The target is a DUF2087 domain-containing protein from Actinomycetes.

Target sequence: MTTEPNPTEQLPGDPERFLRNGRLEGMPRRWRDKLAVTRYLAARAMPVLLEPFTERELTDRLSELAQDPAGLRRAMVDQGLVQRTRDGAEYWRTERTEYDHP

Starting minibinder sequence: SPALERYLGILKEFEQVAVERVREAGDPRGGEKIGRIKELHAKHVELVRAVSKADDMRAILRGFWRDLNKVLNEPQS

The two are predicted to dock like this:
């Protein structure tokens, strides 16, 4: 059994390659990779569409998935995956991803 | 009140997103589902207007979310 490293992991459908022990330690620099891993982690953190979370509840979930949970939360909002109130009291995911479970 | 305006806004957003998801799915019974979503929205607006504490409004929002989720996940039948 041989693991072959691919020096150019450009397949957008494999966001797990950016995780170490299930956790994102640094955001990928390429936009397409950043998009894929953010969508993947959003689906894991917020598996049910529209389920509302407080900022604290969401950040606690993201802290299990990323070394920088605030940065991941910001990316999810910036990409339009997650919406929030102006004052940050509530967050919810509005966009389905290719990583959602049936 | 600021809390009331916040939660009314969220209820409206949830209703709009749910309607859009039904339309995107192309469900043959989409019109029926949209009607139910709008009825749920109107009911929860009344509930939110009947309470004064933000925690109670949030509980009502979570109830709305659960009811929406049931409609959105119904199989075609």
């Amino acid at each position: 059994m041989t693991t072959e490293p691919n020096p150019t992991e450009q397949l957008p459908g494999d966001p797990e390659r950016f995780l170490r022990n299930g956790r994102l330690e640094g955001m990928p620099r390429r936009w397409r990779d950043k998009l894929a891993v953010t969508r993947y982690l959003a689906a894991r953190a917020m598996p049910v569409l529209l389920e509302p979370f407080t900022e604290r509840e969401l950040t606690d979930r993201l802290s299990e998935l990323a070394q920088d949970p605030a940065g991941l939360r910001r990316a999810m909002v910036d990409q339009g995956l997650v919406q929030r109130t102006r004052d940050g009291a509530e967050y919810w995911r509005t966009e389905r991803t290719e990583y959602d479970h049936p | 009140s600021p809390a009331l305006e916040r939660y009314l806004g969220i209820l409206k957003e949830f209703e709009q997103v749910a309607v859009e998801r039904v339309r995107e799915a192309g469900d043959p019974r989409g019109g029926e589902k949209i009607g139910r979503i709008k009825e749920l929205h109107a009911k929860h607006v009344e509930l939110v207007r009947a309470v004064s504490k933000a925690d109670d409004m949030r509980a009502i929002l979570r109830g709305f979310w659960r009811d929406l989720n049931k409609v959105l996940n119904e199989p075609q039948s």

All structures and binding changes here are computed predictions, not laboratory measurements.

What does F14->A do to the starting binder, our first template? In its first helix, F14 rests against the target's L50, P52 and W92.

Prediction: Computed binding falls sharply, and no reliable pose emerges. Alanine probably leaves this hydrophobic patch uncovered. The template stays, as it does whenever a step brings a loss.

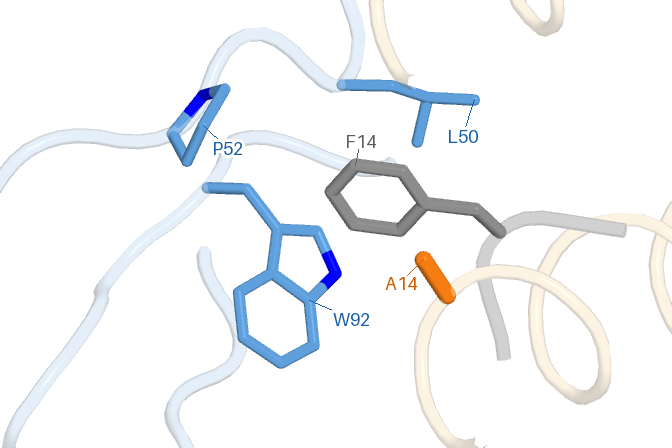
F14->A beside target L50, P52 and W92, with the old side chain gray, the new one orange and target residues blue. Only one of the repeated predictions is pictured each time, with dashes for its possible hydrogen bonds; some don't hold up in repeat predictions, and the text doesn't count them.

How does I10->N + R58->N fare? I10 touches target T85, E90 and W92, while R58, in the binder's third helix, lies against target T54 and forms salt bridges with E57 and E90.

Prediction: The pair is predicted to destabilize the complex greatly, leaving its geometry uncertain. Losing a hydrophobic contact, a positive charge or both could be responsible.

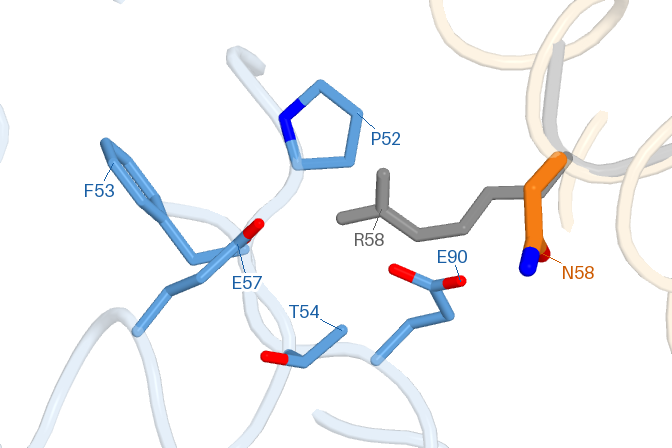
R58->N, overlaid on the earlier pose, with target P52, F53, T54, E57 and E90.

What about R58->H + R62->Y + N69->F, all in the third helix? R58 pairs with the target's E57 and E90, R62 pairs with its E51 and hydrogen-bonds to its P52 backbone, and N69 grazes its V48.

Prediction: A large predicted loss follows, with no dependable placement of the binder. Removing two positive charges opposite an acidic surface is a plausible cause.

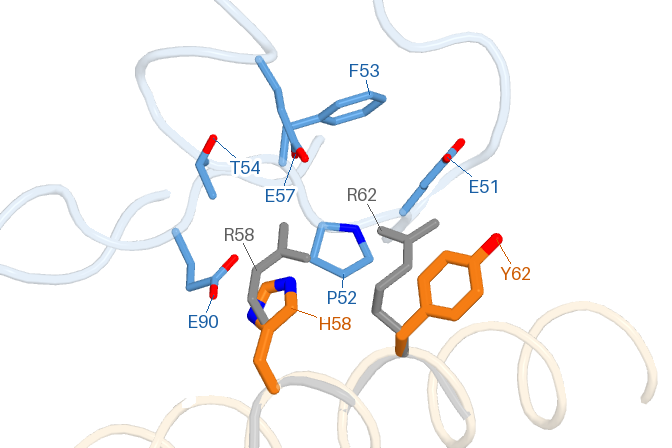
R58->H + R62->Y, overlaid on the earlier pose, with target E51, P52, F53, T54, E57 and E90.

What follows from V17->Y + E20->R in the first helix? V17 touches target L50, and E20 has no consistent partner.

Prediction: This step is expected to enhance affinity greatly and becomes the template. Y17 still meets target L50 and now reaches T94, hydrogen-bonding to its backbone. Binder R21 gives up its own bond to that backbone, and binder E13 leaves target W92. Since R20 makes no steady contact, the tyrosine's reach is the likelier explanation, although neither swap is tested alone.

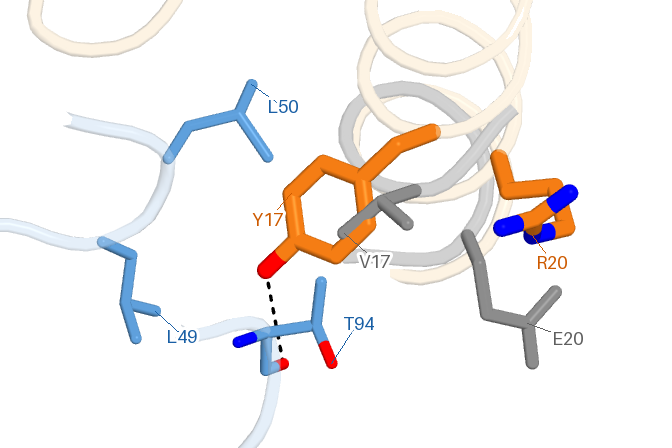
V17->Y + E20->R with target L49, L50 and T94.

How does the complex respond to Y7->H + R58->K? Y7, in the first helix, lies against target E90 and hydrogen-bonds to it. Besides its salt bridges, R58 now bonds to the target's P52 backbone.

Prediction: Computed binding drops steeply, and the pose is unresolved. Keeping the positive charge is not enough here. Histidine may be too short, or lysine may lack arginine's ability to engage several partners at once.

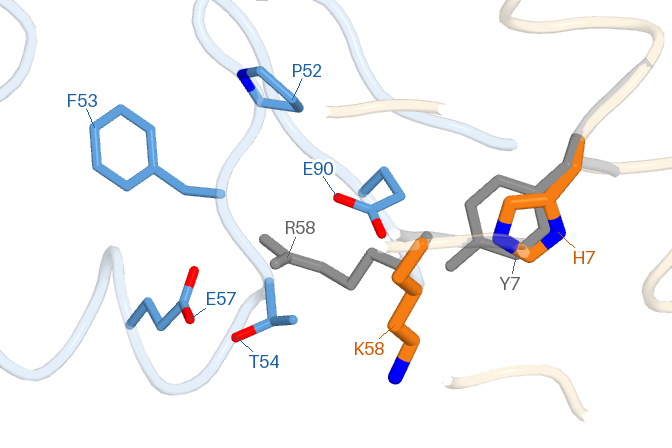
Y7->H + R58->K, overlaid on the earlier pose, with target P52, F53, T54, E57 and E90.

What happens with Y7->N + F14->Y + R62->V? Y7 bonds to target E90, F14 covers target L50 and W92, and R62 holds target E51 and P52.

Prediction: The predicted loss is large, and the binder sits differently. N7 has no steady partner, V62 only brushes target L50, and Y14 meets target L49 and bonds to the T94 backbone. That new bond apparently cannot replace the original anchors.

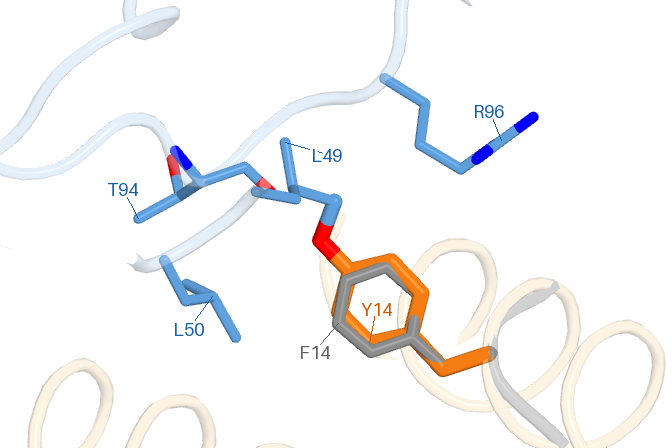
F14->Y with target L49, L50, T94 and R96, the old binder overlaid on the new pose.

What does L61->F do, where the third helix's leucine rests on target P52?

Prediction: It is expected to reduce affinity greatly. F61 touches target P52 and E90, but the neighboring charge pairs rearrange. Binder R58 loses its bridge to target E57, while binder R62 trades target E51 and the P52 backbone bond for bridges to E57 and E90. The bulkier ring may disturb this network.

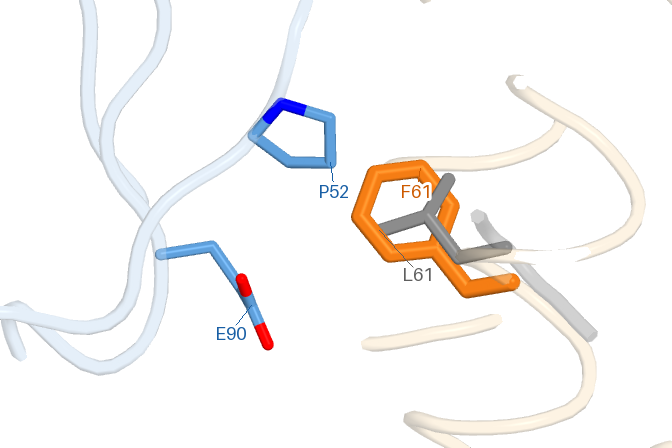
L61->F with target P52 and E90.

How does Y7->L + Y17->F + R62->K compare with the template? The tyrosines bond to target E90 and the T94 backbone, respectively, and R62 engages target E51 and P52.

Prediction: Computed binding goes far down. L7 makes no lasting contact, F17 keeps its packing without the hydrogen bond, and K62 merely skims target P52 and E57. Binder W65 also loses its bond to the target's L49 backbone. Shedding these polar interactions together is probably costly, though they need not matter equally.

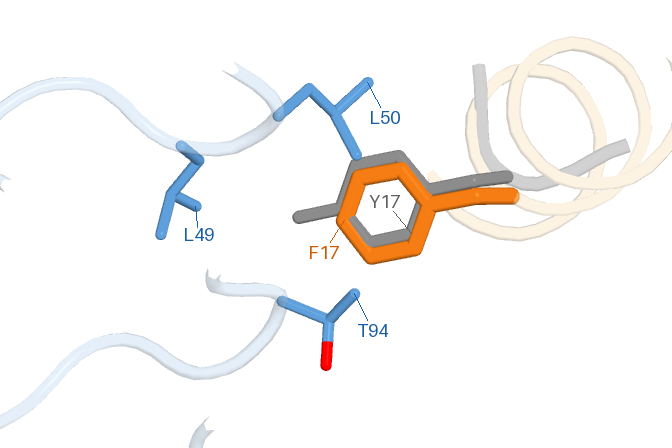
Y17->F with target L49, L50 and T94.

What if L61->K replaces the leucine lying against target P52?

Prediction: This swap is predicted to destabilize the complex severely, and no trustworthy pose results. Even with acidic residues nearby, lysine seems unsuitable. Taken with the phenylalanine result, this suggests a site for a medium-sized hydrophobic side chain.

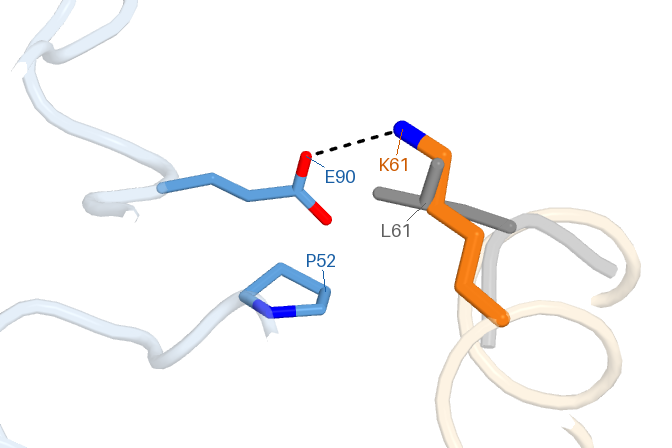
L61->K with target P52 and E90.

Where does Y7->N + Y17->N lead? Y7 contacts target E90 and Y17 contacts target L50 and T94, each combining packing with a hydrogen bond.

Prediction: The result is a heavy predicted loss with no settled pose. Asparagine can form hydrogen bonds, but it probably lacks the reach and surface that the rings provide.

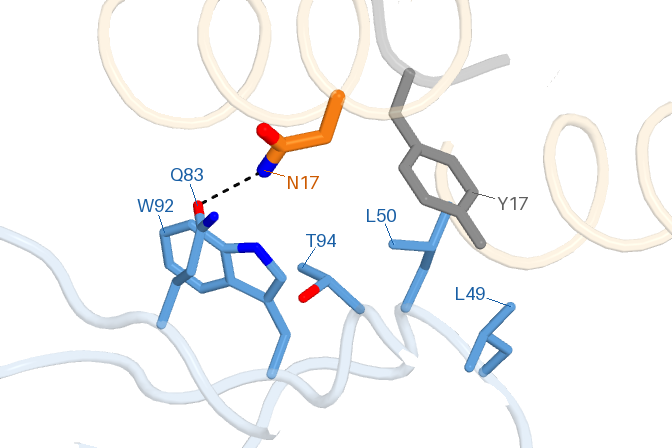
Y17->N with target L49, L50, Q83, W92 and T94.

What is the effect of W65->F? This third-helix tryptophan lies across the target's V48, L50, E51 and P52 and bonds to its L49 backbone.

Prediction: Computed binding goes up, and F65 enters the template. It touches the same loop residues without the hydrogen bond, so that bond appears dispensable. The smaller ring may fit more easily, but the contacts alone do not explain the gain.

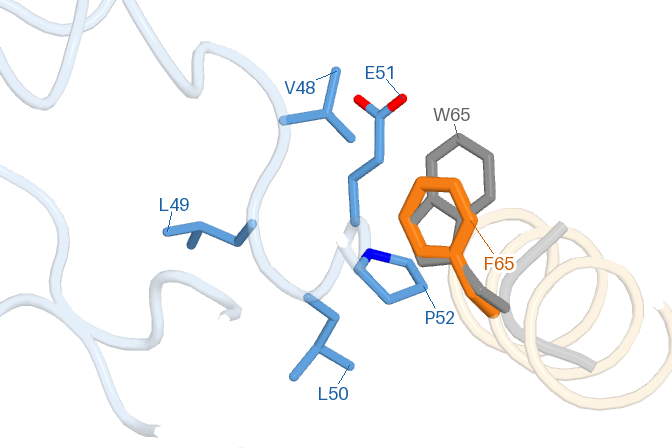
W65->F with target V48, L49, L50, E51 and P52.

How does F14->V fare, given that the ring sits on target L50 and W92?

Prediction: It is expected to reduce affinity. V14 keeps only target W92, and the binder shifts: its E13 reaches target T85 and the R86 backbone, while its Y7 lets go of target E90. Valine seems too small to span the patch.

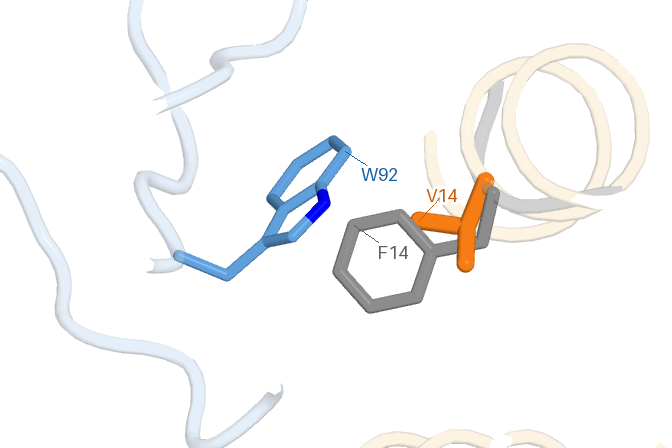
F14->V with target W92, the old binder overlaid on the new pose.

What comes of Y7->W + R62->V + N69->R? Y7 bonds to target E90, R62 engages target E51 and P52, and N69 lightly touches target V48 and L49.

Prediction: Computed binding declines greatly, and the binder cannot be placed with confidence. Tryptophan may fail to reproduce the tyrosine's hydrogen bond, but the other swaps could contribute too.

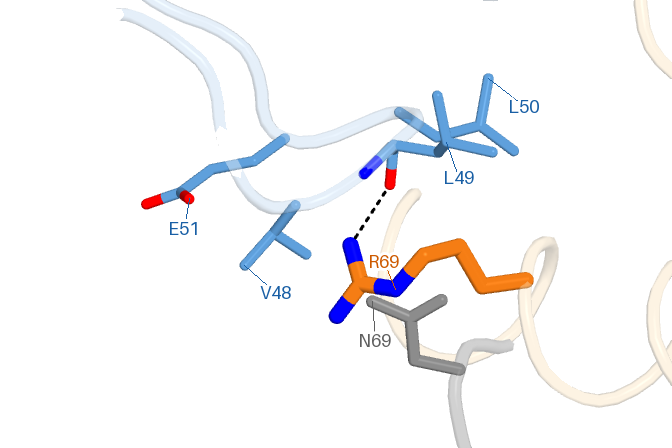
N69->R with target V48, L49, L50 and E51.

What does I10->V + R21->E + R62->K bring? I10 touches target T85, E90 and W92, R21 sits near the similarly charged target R96, and R62 holds target E51 and P52.

Prediction: The step is predicted to stabilize the complex, and all three swaps join the template. E21 forms a salt bridge with target R96, V10 keeps only target W92, and K62 just grazes target P52. Binder F14 and L61 pick up target P52 and E90, respectively, while binder Y17 and R58 lose their backbone bonds. Turning repulsion into attraction plausibly outweighs the lost contacts, though no variant isolates that swap.

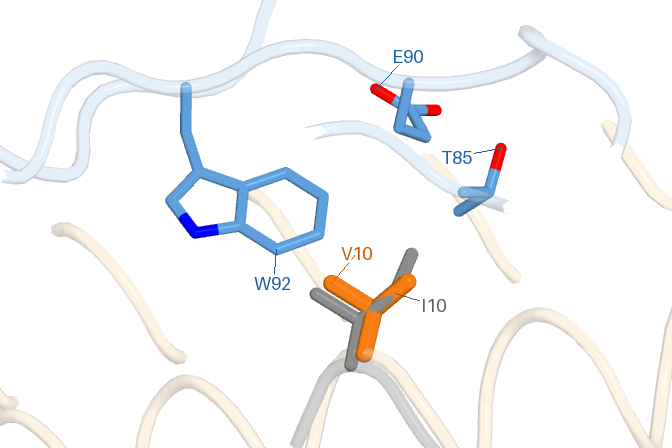
I10->V with target T85, E90 and W92.

What about Y7->D + K62->F, with Y7 bonded to target E90 and K62 scarcely reaching target P52?

Prediction: Expected affinity is much lower, and no clear pose appears. Aspartate would put a negative charge near target E90, a likely penalty, while the phenylalanine's share is unknown.

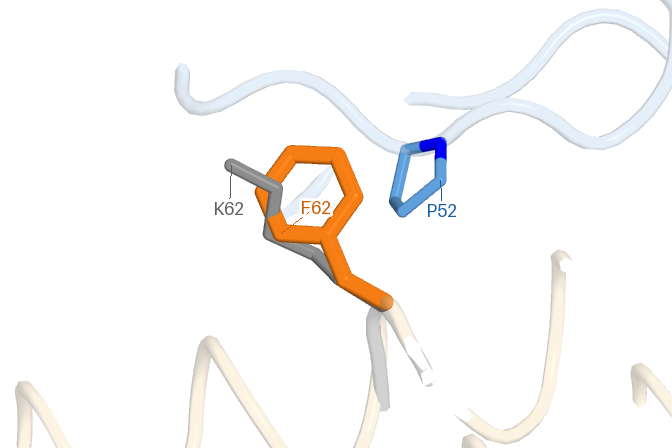
K62->F, overlaid on the earlier pose, with target P52.

How does V10->I + F14->L turn out? V10 touches target W92, and F14 spans target L50, P52 and W92.

Prediction: There is a predicted loss. I10 regains target T85 and E90, but L14 misses target P52, and binder L61 parts from target E90. In line with the other swaps at position 14, leucine probably fits the patch less well than phenylalanine.

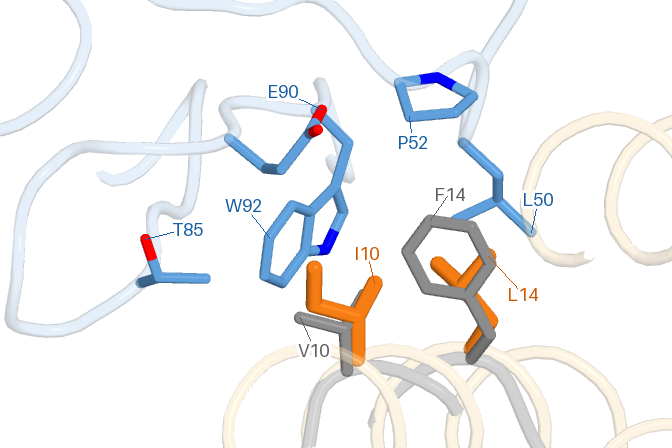
V10->I + F14->L with target L50, P52, T85, E90 and W92.

What results from Y7->H + E13->M + E21->W? Y7 bonds to target E90, E13 again rests on target W92, and E21 pairs with target R96.

Prediction: Together they are predicted to destabilize the complex strongly. H7 has no steady partner, M13 keeps target W92, and W21 lies against target L49, L50 and R96. Binder F14 also slips off target P52. The added packing apparently cannot make up for the lost hydrogen bond and salt bridge.

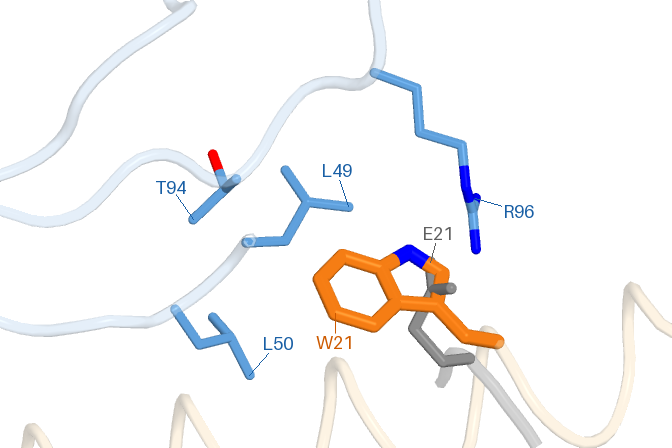
E21->W with target L49, L50, T94 and R96.

What does R6->Y change? Early in the first helix, R6 lies along the target's T85, D87 and A89 and forms a salt bridge with D87.

Prediction: This single swap brings a large predicted loss and an uncertain pose. Neutral tyrosine cannot make the salt bridge, which suggests that the charge helps anchor this end of the helix.

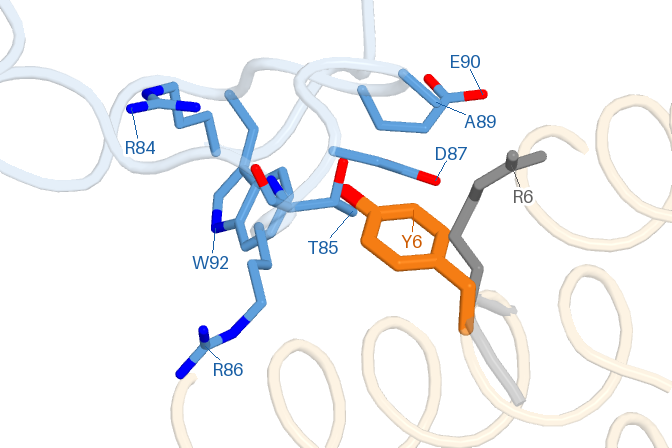
R6->Y, overlaid on the earlier pose, with target R84, T85, R86, D87, A89, E90 and W92.

How does the template respond to R6->E + R58->A + N69->M? R6 pairs with target D87, R58 pairs with target E57 and E90, and N69 brushes target V48.

Prediction: Computed binding falls steeply, without a reliable pose. Reversing one charge and removing another probably undoes the attraction to both acidic sites.

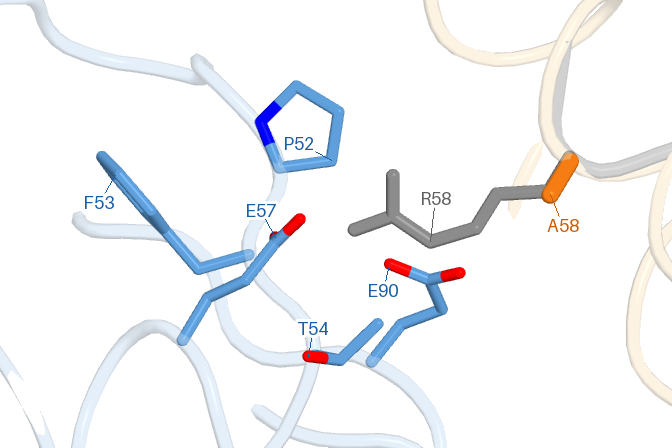
R58->A, overlaid on the earlier pose, with target P52, F53, T54, E57 and E90.

The highest-ranked design carries I10->V + V17->Y + E20->R + R21->E + R62->K + W65->F. It shows a large predicted gain over the start, and its interface is modelled with confidence.

Final sequence: SPALERYLGVLKEFEQYAVREVREAGDPRGGEKIGRIKELHAKHVELVRAVSKADDMRAILKGFFRDLNKVLNEPQS

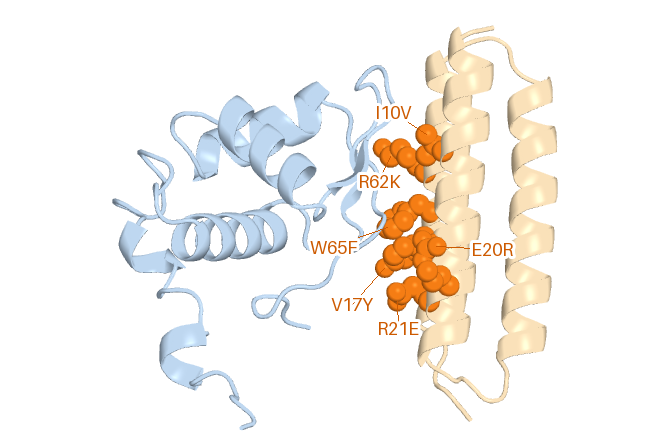
The whole final complex, with the target pale blue, the binder pale orange and side chains that differ from the start as orange spheres.

The predictions favor a binder whose first and third helices lay a hydrophobic center over the target's V48, L50, P52 and W92. On the binder, that means phenylalanine at 14 and 65, leucine at 61, tyrosine at 17 reaching toward target T94, and valine or isoleucine at 10.

Around this center, they favor matching polar partners: binder R6 for target D87, binder R58 for target E57 and E90, binder Y7 for target E90, and binder E21 for target R96. The evidence for positions 7, 10, 17, 21 and 58 comes from combined swaps, so it is less certain. The salt bridge from binder position 62 and the hydrogen bond from 65 appear optional.

The predictions argue against shrinking binder F14, putting an aromatic ring or a positive charge at 61, replacing Y7, or giving up the arginines at 6 and 58.